# Replacements in a minibinder against a Kribbella recombinase family protein

An arginine stood on one helix of the target, beside a tyrosine from a neighbouring strand and a few turns beyond a glycine-rich loop. The target was a recombinase family protein from Kribbella, possibly a single domain of it, and the binder was a 92-residue helical minibinder.

Target sequence: MTTEWTGAAVSGSSDAVRALLQAEGRPSAWTLGYVDATKMRRAELDAHLARIREYAERHQLSLIATYVDEPDGGGGGFQALRNRIETAAPSPVLVTTLAHLDPAAIDLEGRTTAETRRQYLQRQGTDVTEVFP

Starting binder sequence: NDELKKILKMMIVILQMIINMIDARIEFLFRYRNRIKRKKKEMKYRGNASEEEMEILEEEIEEAKEEIKFLQKIMKILDKLIEELMDELDKL

Folding the sequences together gives this model.
């Protein structure tokens, strides 16, 4: 029953743990990434992911998750981002350009809405930063 | 003094890692449910799905929905705990 539980809490992000322990005062806000890769080849996606990581490292941001929408994924990446924003403390979001947020938002049931993904994030008060490729 | 700050920060990081694991499961469940919904629509369009097959797909969709709801509740509890730990950290 519990054999699926691993030592994930100790095996993961040693750089993030070290950075938090070394920082003075309150830990900085955890940062999220988002990429709309529905029309991308793998190499293009990897470049976008690398740019988001590089920006986070350069600005000493704790990038804890990046959500990706792949072809035929039904918007599941954006749904997960939306879920994270609605269920946990607000975190800023990094995108390479705002164009990734042009598509219609998708609700947690998978239905498209009248607002764009950008408008959804603005309505939630979520800070969005373009890291520019 | 500094030891208590270090302990609180470590607890916060551990809780955030647990939230990330739950978040990854929820992301998988969204994608899984989306795939099942598309399969159900395709079978209905072709008109060759039995009532039993459609009921099985509906059950899978509902089970994913219920697991997502359960995991969302756990995330909210953990997030509140993190906020409390951050408030304690600010007092130091």
């Amino acid at each position: 029953m519990t054999t699926e539980w691993t030592g994930a809490a100790v095996s993961g992000s040693s750089d993030a743990v070290r950075a938090l322990l070394q920082a003075e005062g309150r830990p900085s806000a955890w940062t999220l990434g988002y990429v709309d890769a529905t029309k991308m080849r793998r190499a293009e996606l990897d470049a976008h992911l690398a740019r988001i990581r590089e920006y986070a490292e350069r600005h000493q941001l704790s990038l804890i998750a990046t959500y990706v929408d792949e072809p035929d994924g039904g918007g599941g990446g954006f749904q997960a981002l939306r879920n994270r924003i609605e269920t946990a403390a607000p975190s800023p979001v990094l995108v390479t350009t705002l164009a990734h947020l042009d598509p219609a938002a998708i609700d947690l049931e998978g239905r498209t809405t009248a607002e764009t993904r950008r408008q959804y994030l603005q309505r939630q008060g979520t800070d969005v930063t373009e890291v520019f490729p | 003094n500094d030891e208590l700050k270090k302990i609180l920060k470590m607890m916060i990081v551990i809780l955030q890692m647990i939230i990330n694991m739950i978040d990854a499961r929820i992301e998988f469940l969204f994608r899984y449910r989306n795939r099942i919904k598309r399969k159900k629509k395709e079978m209905k369009y072709r008109g060759n799905a039995s009532e039993e097959e459609m009921e099985i797909l509906e059950e899978e969709i509902e089970e994913a929905k219920e697991e997502i709801k359960f995991l969302q509740k756990i995330m909210k509890i953990l997030d509140k705990l993190i906020e409390e730990l951050m408030d304690e950290l600010d007092k130091l």

All structures and outcomes here came from a structure prediction model, and real binding may differ. Each trial made replacements in the best binder so far, called the parent, and was compared with it.

## Trial 1: I19V + R38G + L89F

Binder Ile19 grazed target Arg84, Arg38 hydrogen-bonded to the target's Asp72 backbone, and Leu89 brushed target Gly25 and Arg26. Predicted binding was essentially unchanged, and the parent stayed. Phe89 settled against Gly25 and Arg26, while Gly38 lost contact, suggesting that the Arg38 bond was dispensable.

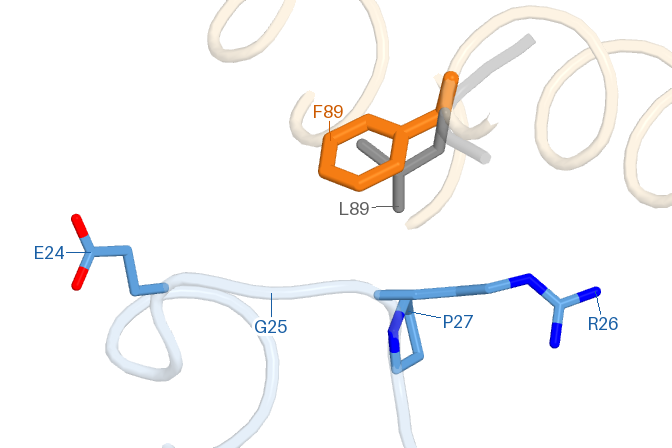
L89F beside target Gly25 and Arg26, with the old side chain gray, the new one orange and target residues blue. Here and below, any dashes link polar atoms that lie close in one sampled model; the text follows the consensus of the predictions, so the two can differ.

## Trial 2: K9R + I26V + F30Y + K65V

Binder Lys9 bonded to the target's Ala23 backbone, Ile26 lay on target Asn83, and Lys65 grazed target Glu109. Phe30 covered target Gln79, Ala80, Asn83 and Leu108. The set was predicted to weaken binding and was dropped. Arg9 moved to target Glu24 and Val65 lost contact, but Val26 and Tyr30 kept their partners, leaving no clear cause.

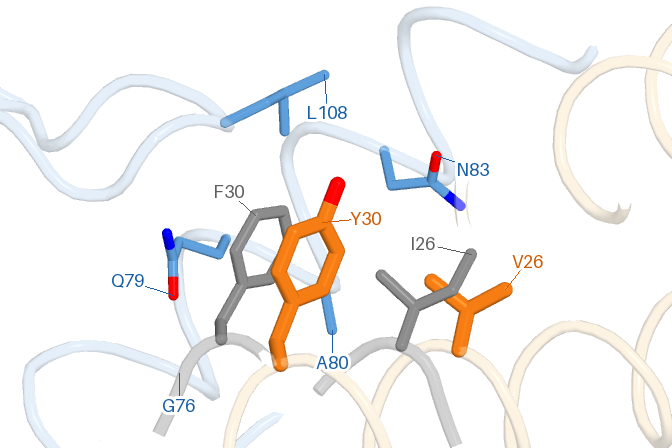
F30Y and I26V near target Gln79, Ala80, Asn83 and Leu108.

## Trial 3: D23Y + F30N + D79L

Binder Asp23 formed a salt bridge with target Arg84 and a hydrogen bond with target Tyr67. Phe30 covered the target's Ala80 patch, and Asp79 lay against target Ala88 and Ala89. Predicted binding was far weaker, and the variant was discarded. The model could not place it reliably. Removing a charge pair and a broad aromatic contact together was a plausible cause.

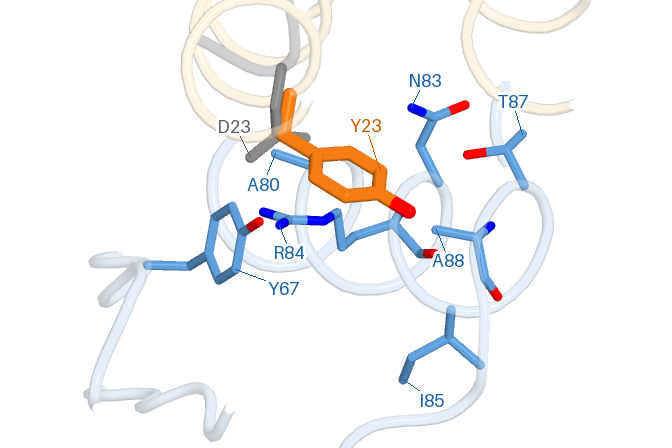
D23Y near target Tyr67 and Arg84, with the variant laid onto the parent's pose.

## Trial 4: N20S + R38F + K76Y + D79E

Binder Asn20 bonded to target Arg84 and Arg38 to target Asp72, while Lys76 and Asp79 rested on target Thr87 and Ala88, respectively. Predicted binding held level, so the parent remained. Ser20 switched to target Ser13, Phe38 lost contact and Tyr76 only grazed Thr87. Glu79 formed a salt bridge with Arg84, perhaps offsetting these losses.

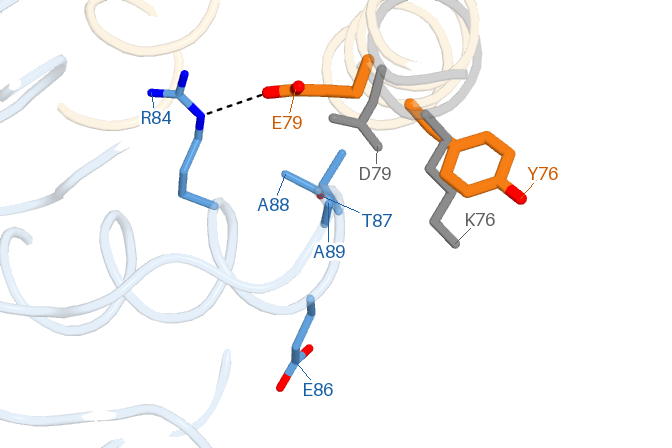
D79E and K76Y near target Arg84, Thr87 and Ala88.

## Trial 5: V13I + I26V + D79S

Binder Val13 touched target Val17 and Leu20, Ile26 touched target Asn83, and Asp79 touched target Ala88 and Ala89. These replacements were predicted to strengthen binding, and all were carried forward. Ile13 reached target Leu21, Glu24 and Gly25, Ser79 bonded to the target's Thr87 backbone, and Val26 drew back from Asn83. Longer hydrophobic reach and a compact hydrogen-bonding side chain may both have helped.

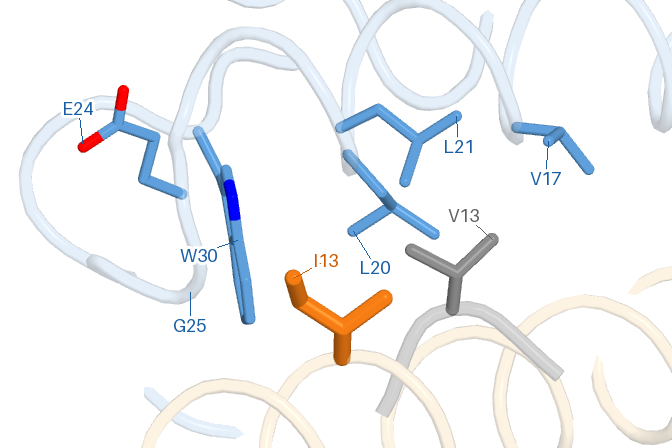
V13I among target Val17, Leu20, Leu21, Glu24 and Gly25.

## Trial 6: Q16G + R25K + E27N + R31N

Binder Gln16 lay on target Leu20 and Trp30 and bonded to target Arg84. Arg25 contacted target Glu4 and Trp5, Glu27 rested on target Ala80, and Arg31 bonded to the target's Val68 backbone. Predicted binding was improved, and this variant became the parent.

Gly16 and Lys25 gave up most or all contact, Asn27 stayed on Ala80, and Asn31 met target Gly76. Binder Ile12 gained target Pro27, Met17 gained target Leu21, and Asn20 bonded to the target's Ile64 backbone. Shorter side chains may have let the helix seat better, though no replacement was isolated.

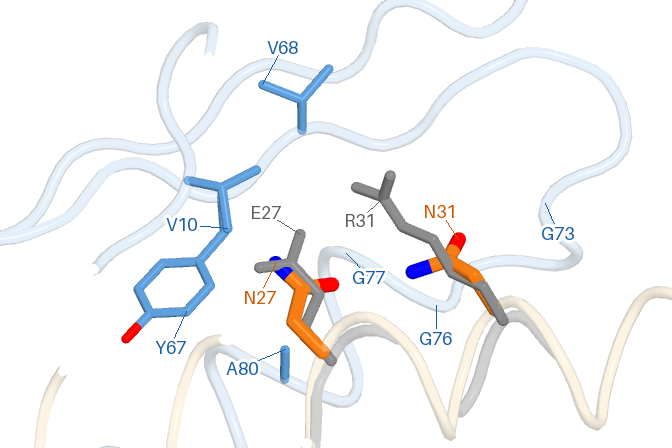
E27N and R31N near target Val68, Gly76 and Ala80.

## Trial 7: M17A + N31E + K37M + M86A

Binder Met17 covered target Val17, Leu20 and Leu21, and Asn31 touched target Gly76. Lys37 bonded to the target's Glu109 backbone, and Met86 lay on target Pro27. Predicted binding barely moved, and the parent was kept. Glu31 and Ala86 retained their partners, while Ala17 and Met37 made only light contact. New packing by binder Ile13, Arg33 and Ile82 may have compensated.

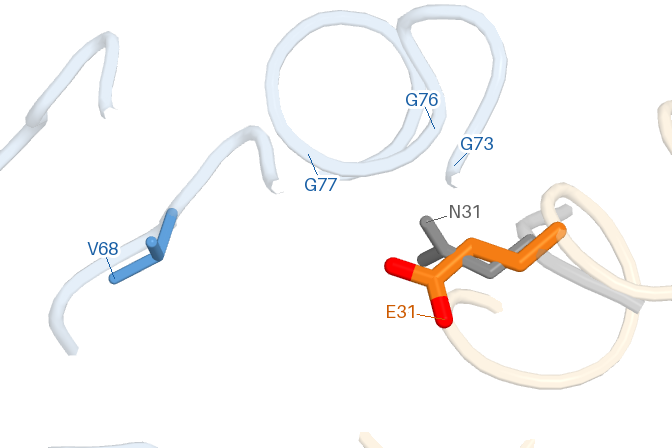
N31E beside target Gly73, Gly76 and Gly77.

## Trial 8: I13W + N20R + F30I + K37F

Binder Ile13 lay on target Leu21 and Glu24, and Asn20 bonded to target Ile64 and Arg84. Phe30 covered the target's Ala80 patch, and Lys37 held target Glu109. Predicted binding was sharply reduced, and the set was rejected. The binder shifted, Trp13 moved to target Leu20, and Ile30 lost target Asn83 and Leu108. The bonds from positions 20 and 37 vanished. Added bulk and a positive charge near Arg84 probably fitted poorly.

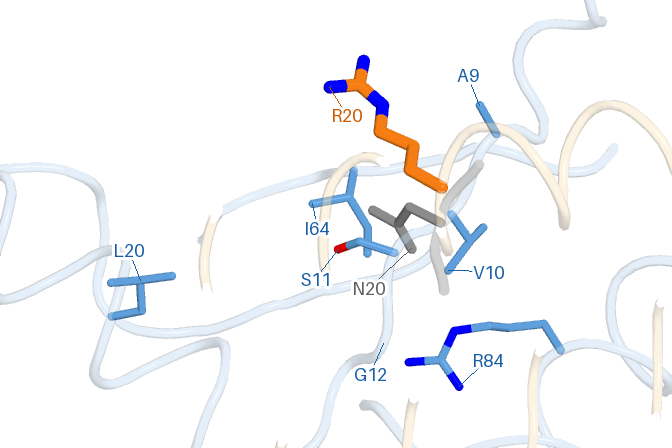
N20R near target Leu20, Ile64 and Arg84.

## Trial 9: K9R + E59K + K76R

Binder Lys9 brushed target Glu24 and Gly25, Glu59 had no lasting contact, and Lys76 rested on target Thr87. The replacements left predicted binding about the same and were not kept. Arg76 stayed on Thr87 and Lys59 remained free. Arg9 approached the like-charged target Arg26, apparently at little cost at this edge of the site.

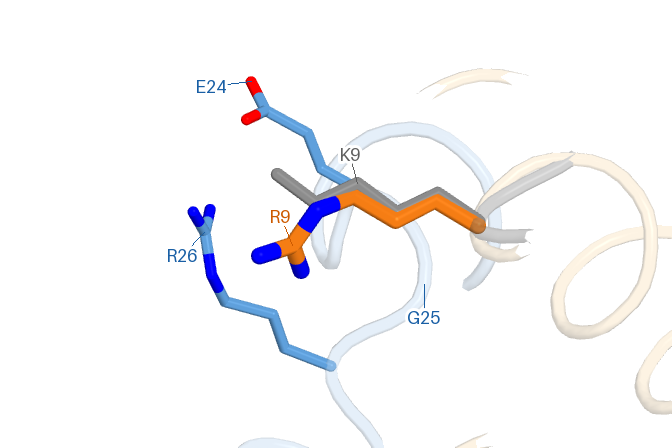
K9R near target Glu24, Gly25 and Arg26.

## Trial 10: I12R + I19V + N20S + I82V

Binder Ile12 lay on target Gly25 and Pro27, Ile19 grazed target Arg84, Asn20 bridged target Ile64 and Arg84, and Ile82 touched target Trp30. The set was predicted to weaken binding greatly and was dropped. Arg12 traded packing for bonds to the target's Leu20 and Ala23 backbone, Ser20 lost Arg84, and both valines touched Trp30. Since I19V and N20S had appeared in neutral sets on an earlier parent, the new charge at position 12 was a likely contributor.

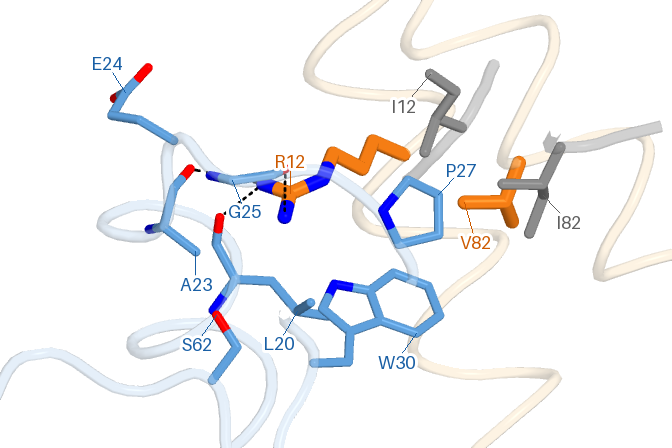
I12R and I82V near target Leu20, Ala23, Pro27 and Trp30.

## Trial 11: I13H + D23L + F28D + R35V

Binder Ile13 touched target Leu21 and Glu24, and Asp23 engaged target Ser11, Tyr67 and Arg84. Phe28 had no steady partner, and Arg35 grazed target Asp72 and Gly73. Predicted binding was much weaker, so the parent stood. The binder moved, His13 lost contact, and Leu23 lay on target Ile64 and Ala65. Leucine could supply neither the charge nor the hydrogen bonds of aspartate, which probably mattered.

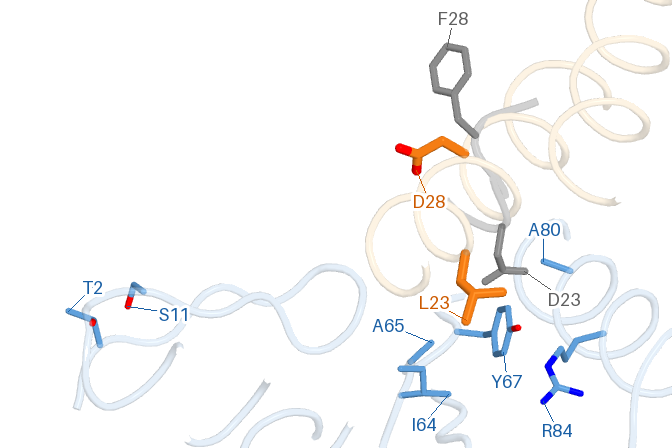
D23L and F28D, with target Ser11, Ile64, Tyr67 and Arg84.

## Trial 12: F30Y + R35A + R38M + Q72Y

Binder Phe30 covered the target's Ala80 patch, Arg35 and Arg38 lay by target Asp72, and Gln72 bonded to target Asn83. Predicted binding was effectively unchanged, and nothing was carried forward. Tyr30 preserved the ring's contacts, suggesting that either aromatic could serve. Ala35 lost contact, Met38 stayed on Asp72, and Tyr72 moved to target Glu86, Thr87 and Leu108.

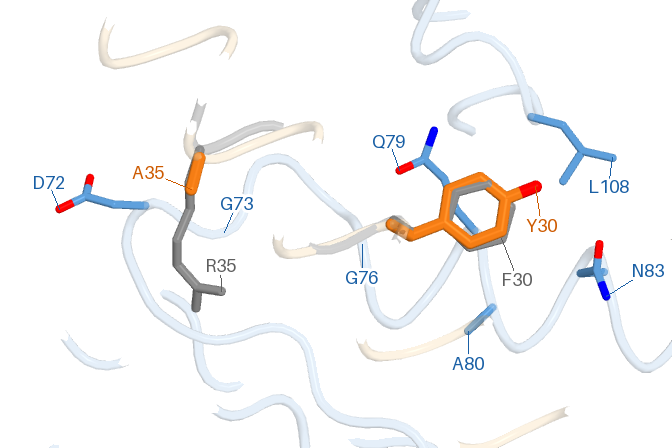
F30Y and R35A, with target Asp72, Gln79, Ala80, Asn83 and Leu108.

## Trial 13: K9L + N20I + R35M + K37A

Binder Lys9 and Arg35 touched the target lightly, Asn20 bonded to target Ile64 and Arg84, and Lys37 bonded to target Glu109. Predicted binding was reduced, and the parent remained. Met35 and Ala37 made no lasting contact. Ile20 packed against target Ala16 and Leu20, and binder Asp23 lost its salt bridge. A nonpolar residue at position 20 may have disturbed the polar network around Arg84.

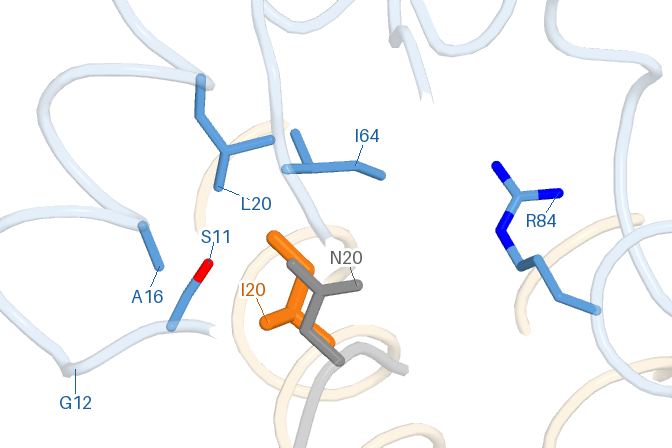
N20I near target Ala16, Leu20, Ile64 and Arg84.

## Trial 14: M17L + N34Y + R38H

Binder Met17 covered target Val17, Leu20 and Leu21, and Arg38 lay on target Asp72. Asn34 bonded to target Gln79 and the backbone of target Gly73 and Gly74. The variant was set aside because predicted binding was weaker. Leu17 lost Leu21, His38 lost contact, and Tyr34 lay on the glycines without bonding. Changes at positions 17 and 38 had been tolerated before, pointing to the lost amide.

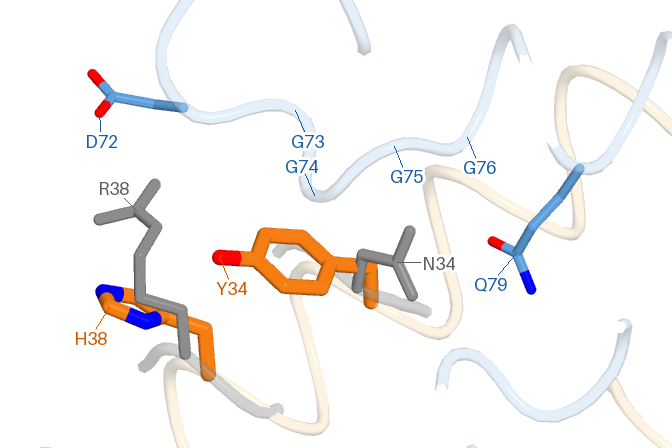
N34Y and R38H along target Asp72, Gly73, Gly74 and Gln79.

## Trial 15: K9R + N34D + E83Y

Binder Lys9 brushed target Glu24 and Gly25, Asn34 held the target's glycine loop and Gln79, and Glu83 had no steady partner. This combination was predicted to weaken binding and was not kept. Arg9 changed little, and Tyr83 reached target Ala89. Asp34 bonded to the backbone of target Gly74 and Gly76 but lost the bonds to Gly73 and Gln79, perhaps because aspartate lacks asparagine's hydrogen-bond donor.

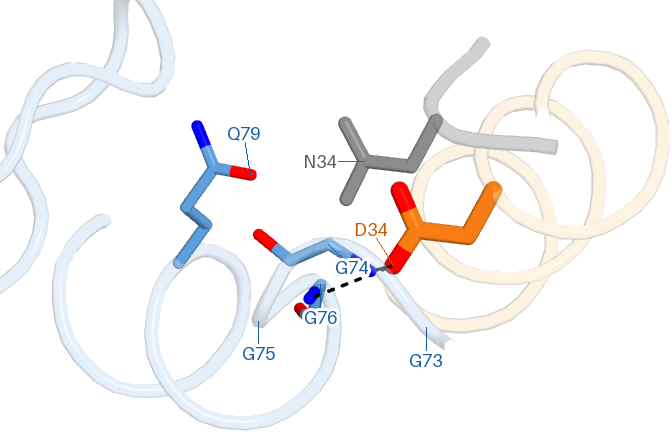
N34D beside target Gly73, Gly74, Gly76 and Gln79.

## Trial 16: F28T + N34T + S79L

Binder Phe28 had no lasting contact, Asn34 held the target's glycine loop and Gln79, and Ser79 bonded to target Thr87. Predicted binding fell steeply, and the parent stayed. Thr28 grazed target Thr6, and Thr34 kept only the bond to target Gly73. Leu79 exchanged its bond for packing on target Pro27, Thr87 and Ala88. Its bulk may have displaced binder Ile12, which lost target Gly25 and Pro27.

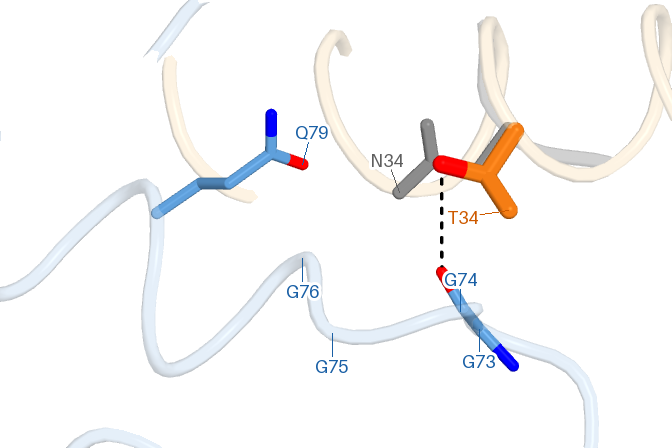
N34T beside target Gly73, Gly74 and Gln79.

## Trial 17: I13S + G16L + K65I

Binder Ile13 lay on target Leu21 and Glu24, Gly16 skimmed target Leu20 and Trp30, and Lys65 paired with target Glu109. Predicted binding was weaker, and the set was dropped. Ser13 touched target Val17 instead, Leu16 met Trp30 and target Ile64, and Ile65 could not form the salt bridge. Binder Ile12 left target Gly25 and Pro27, suggesting that this end of the helix had been unseated.

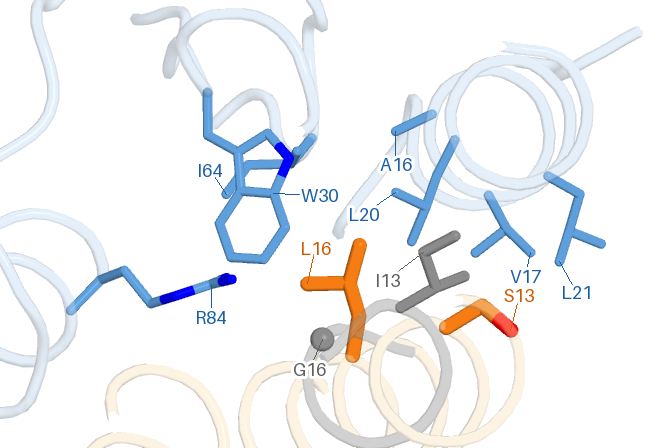
I13S and G16L near target Val17, Leu21, Trp30 and Ile64.

## Trial 18: D23H + F30T + R38Y

Binder Asp23 engaged target Ser11, Tyr67 and Arg84, Phe30 covered the target's Ala80 patch, and Arg38 touched target Asp72. Predicted binding was greatly reduced, and the variant was rejected. The binder shifted and Tyr38 lost contact. His23 kept a bond to Tyr67 but no salt bridge, while Thr30 reached only target Gly76 and Gln79. Both the lost charge and the lost ring probably counted.

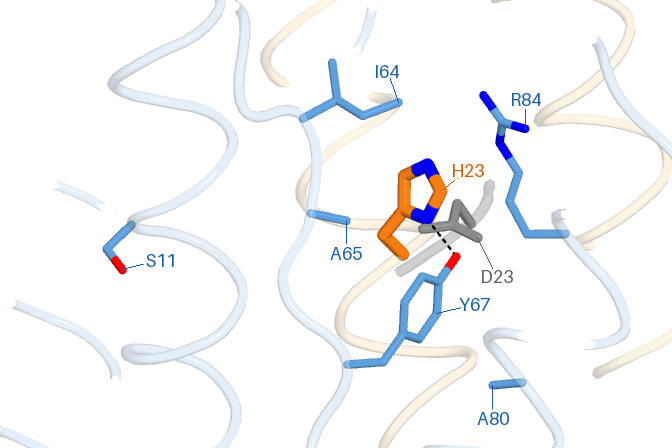
D23H near target Ala65, Tyr67 and Arg84.

## Trial 19: N20S + A24N + F30T + R38Q

Binder Asn20 bonded to target Ile64 and Arg84, Ala24 grazed target Ser11, Phe30 covered the target's Ala80 patch, and Arg38 touched target Asp72. The replacements were predicted to weaken binding severely and were discarded. Ser20 lost both bonds, Asn24 brushed target Ser13, and Gln38 lost contact. Thr30 touched only target Gln79. With binder Asp23 retained this time, the missing ring looked important in its own right, though it was not isolated.

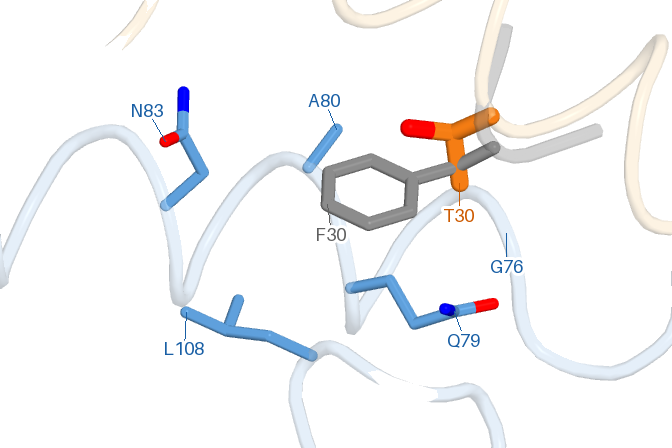
F30T near target Gln79, Ala80, Asn83 and Leu108.

## The best design and what the target wants

The best design came from trial 6 and carried V13I + Q16G + R25K + I26V + E27N + R31N + D79S. Its predicted binding was far stronger than that of the starting binder, and its interface was modelled with confidence.

Final binder sequence: NDELKKILKMMIIILGMIINMIDAKVNFLFNYRNRIKRKKKEMKYRGNASEEEMEILEEEIEEAKEEIKFLQKIMKILSKLIEELMDELDKL

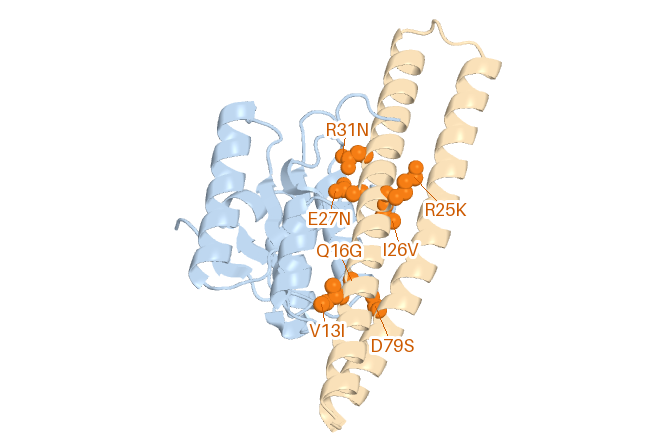
The final complex, with the target pale blue, the binder pale orange and side chains that differ from the start as orange spheres.

The predictions favored three central binder residues, although every trial changed several positions at once. Position 23 suited aspartate, pairing with target Arg84 and bonding to target Ser11 and Tyr67. Position 30 suited phenylalanine, or possibly tyrosine, over target Gln79, Ala80, Asn83 and Leu108. Position 34 suited asparagine, whose amide engaged the target's glycine loop and Gln79.

Around these, the predictions favored isoleucine at binder positions 12 and 13, against the target's Leu21 to Pro27 stretch, and a small polar residue at 20, with asparagine linking target Ile64 and Arg84. Gly16, Asn27, Asn31 and Ser79 arrived in sets with improved predicted binding, consistent with a preference for compact side chains. Binder positions 9, 17, 35, 37, 38 and 76 tolerated at least some change.

The predictions argued against losing the charge at binder position 23, the ring at 30 or the amide at 34. They also disfavored sets with arginine at 12 or 20, tryptophan or a polar residue at 13, and leucine at 16 or 79.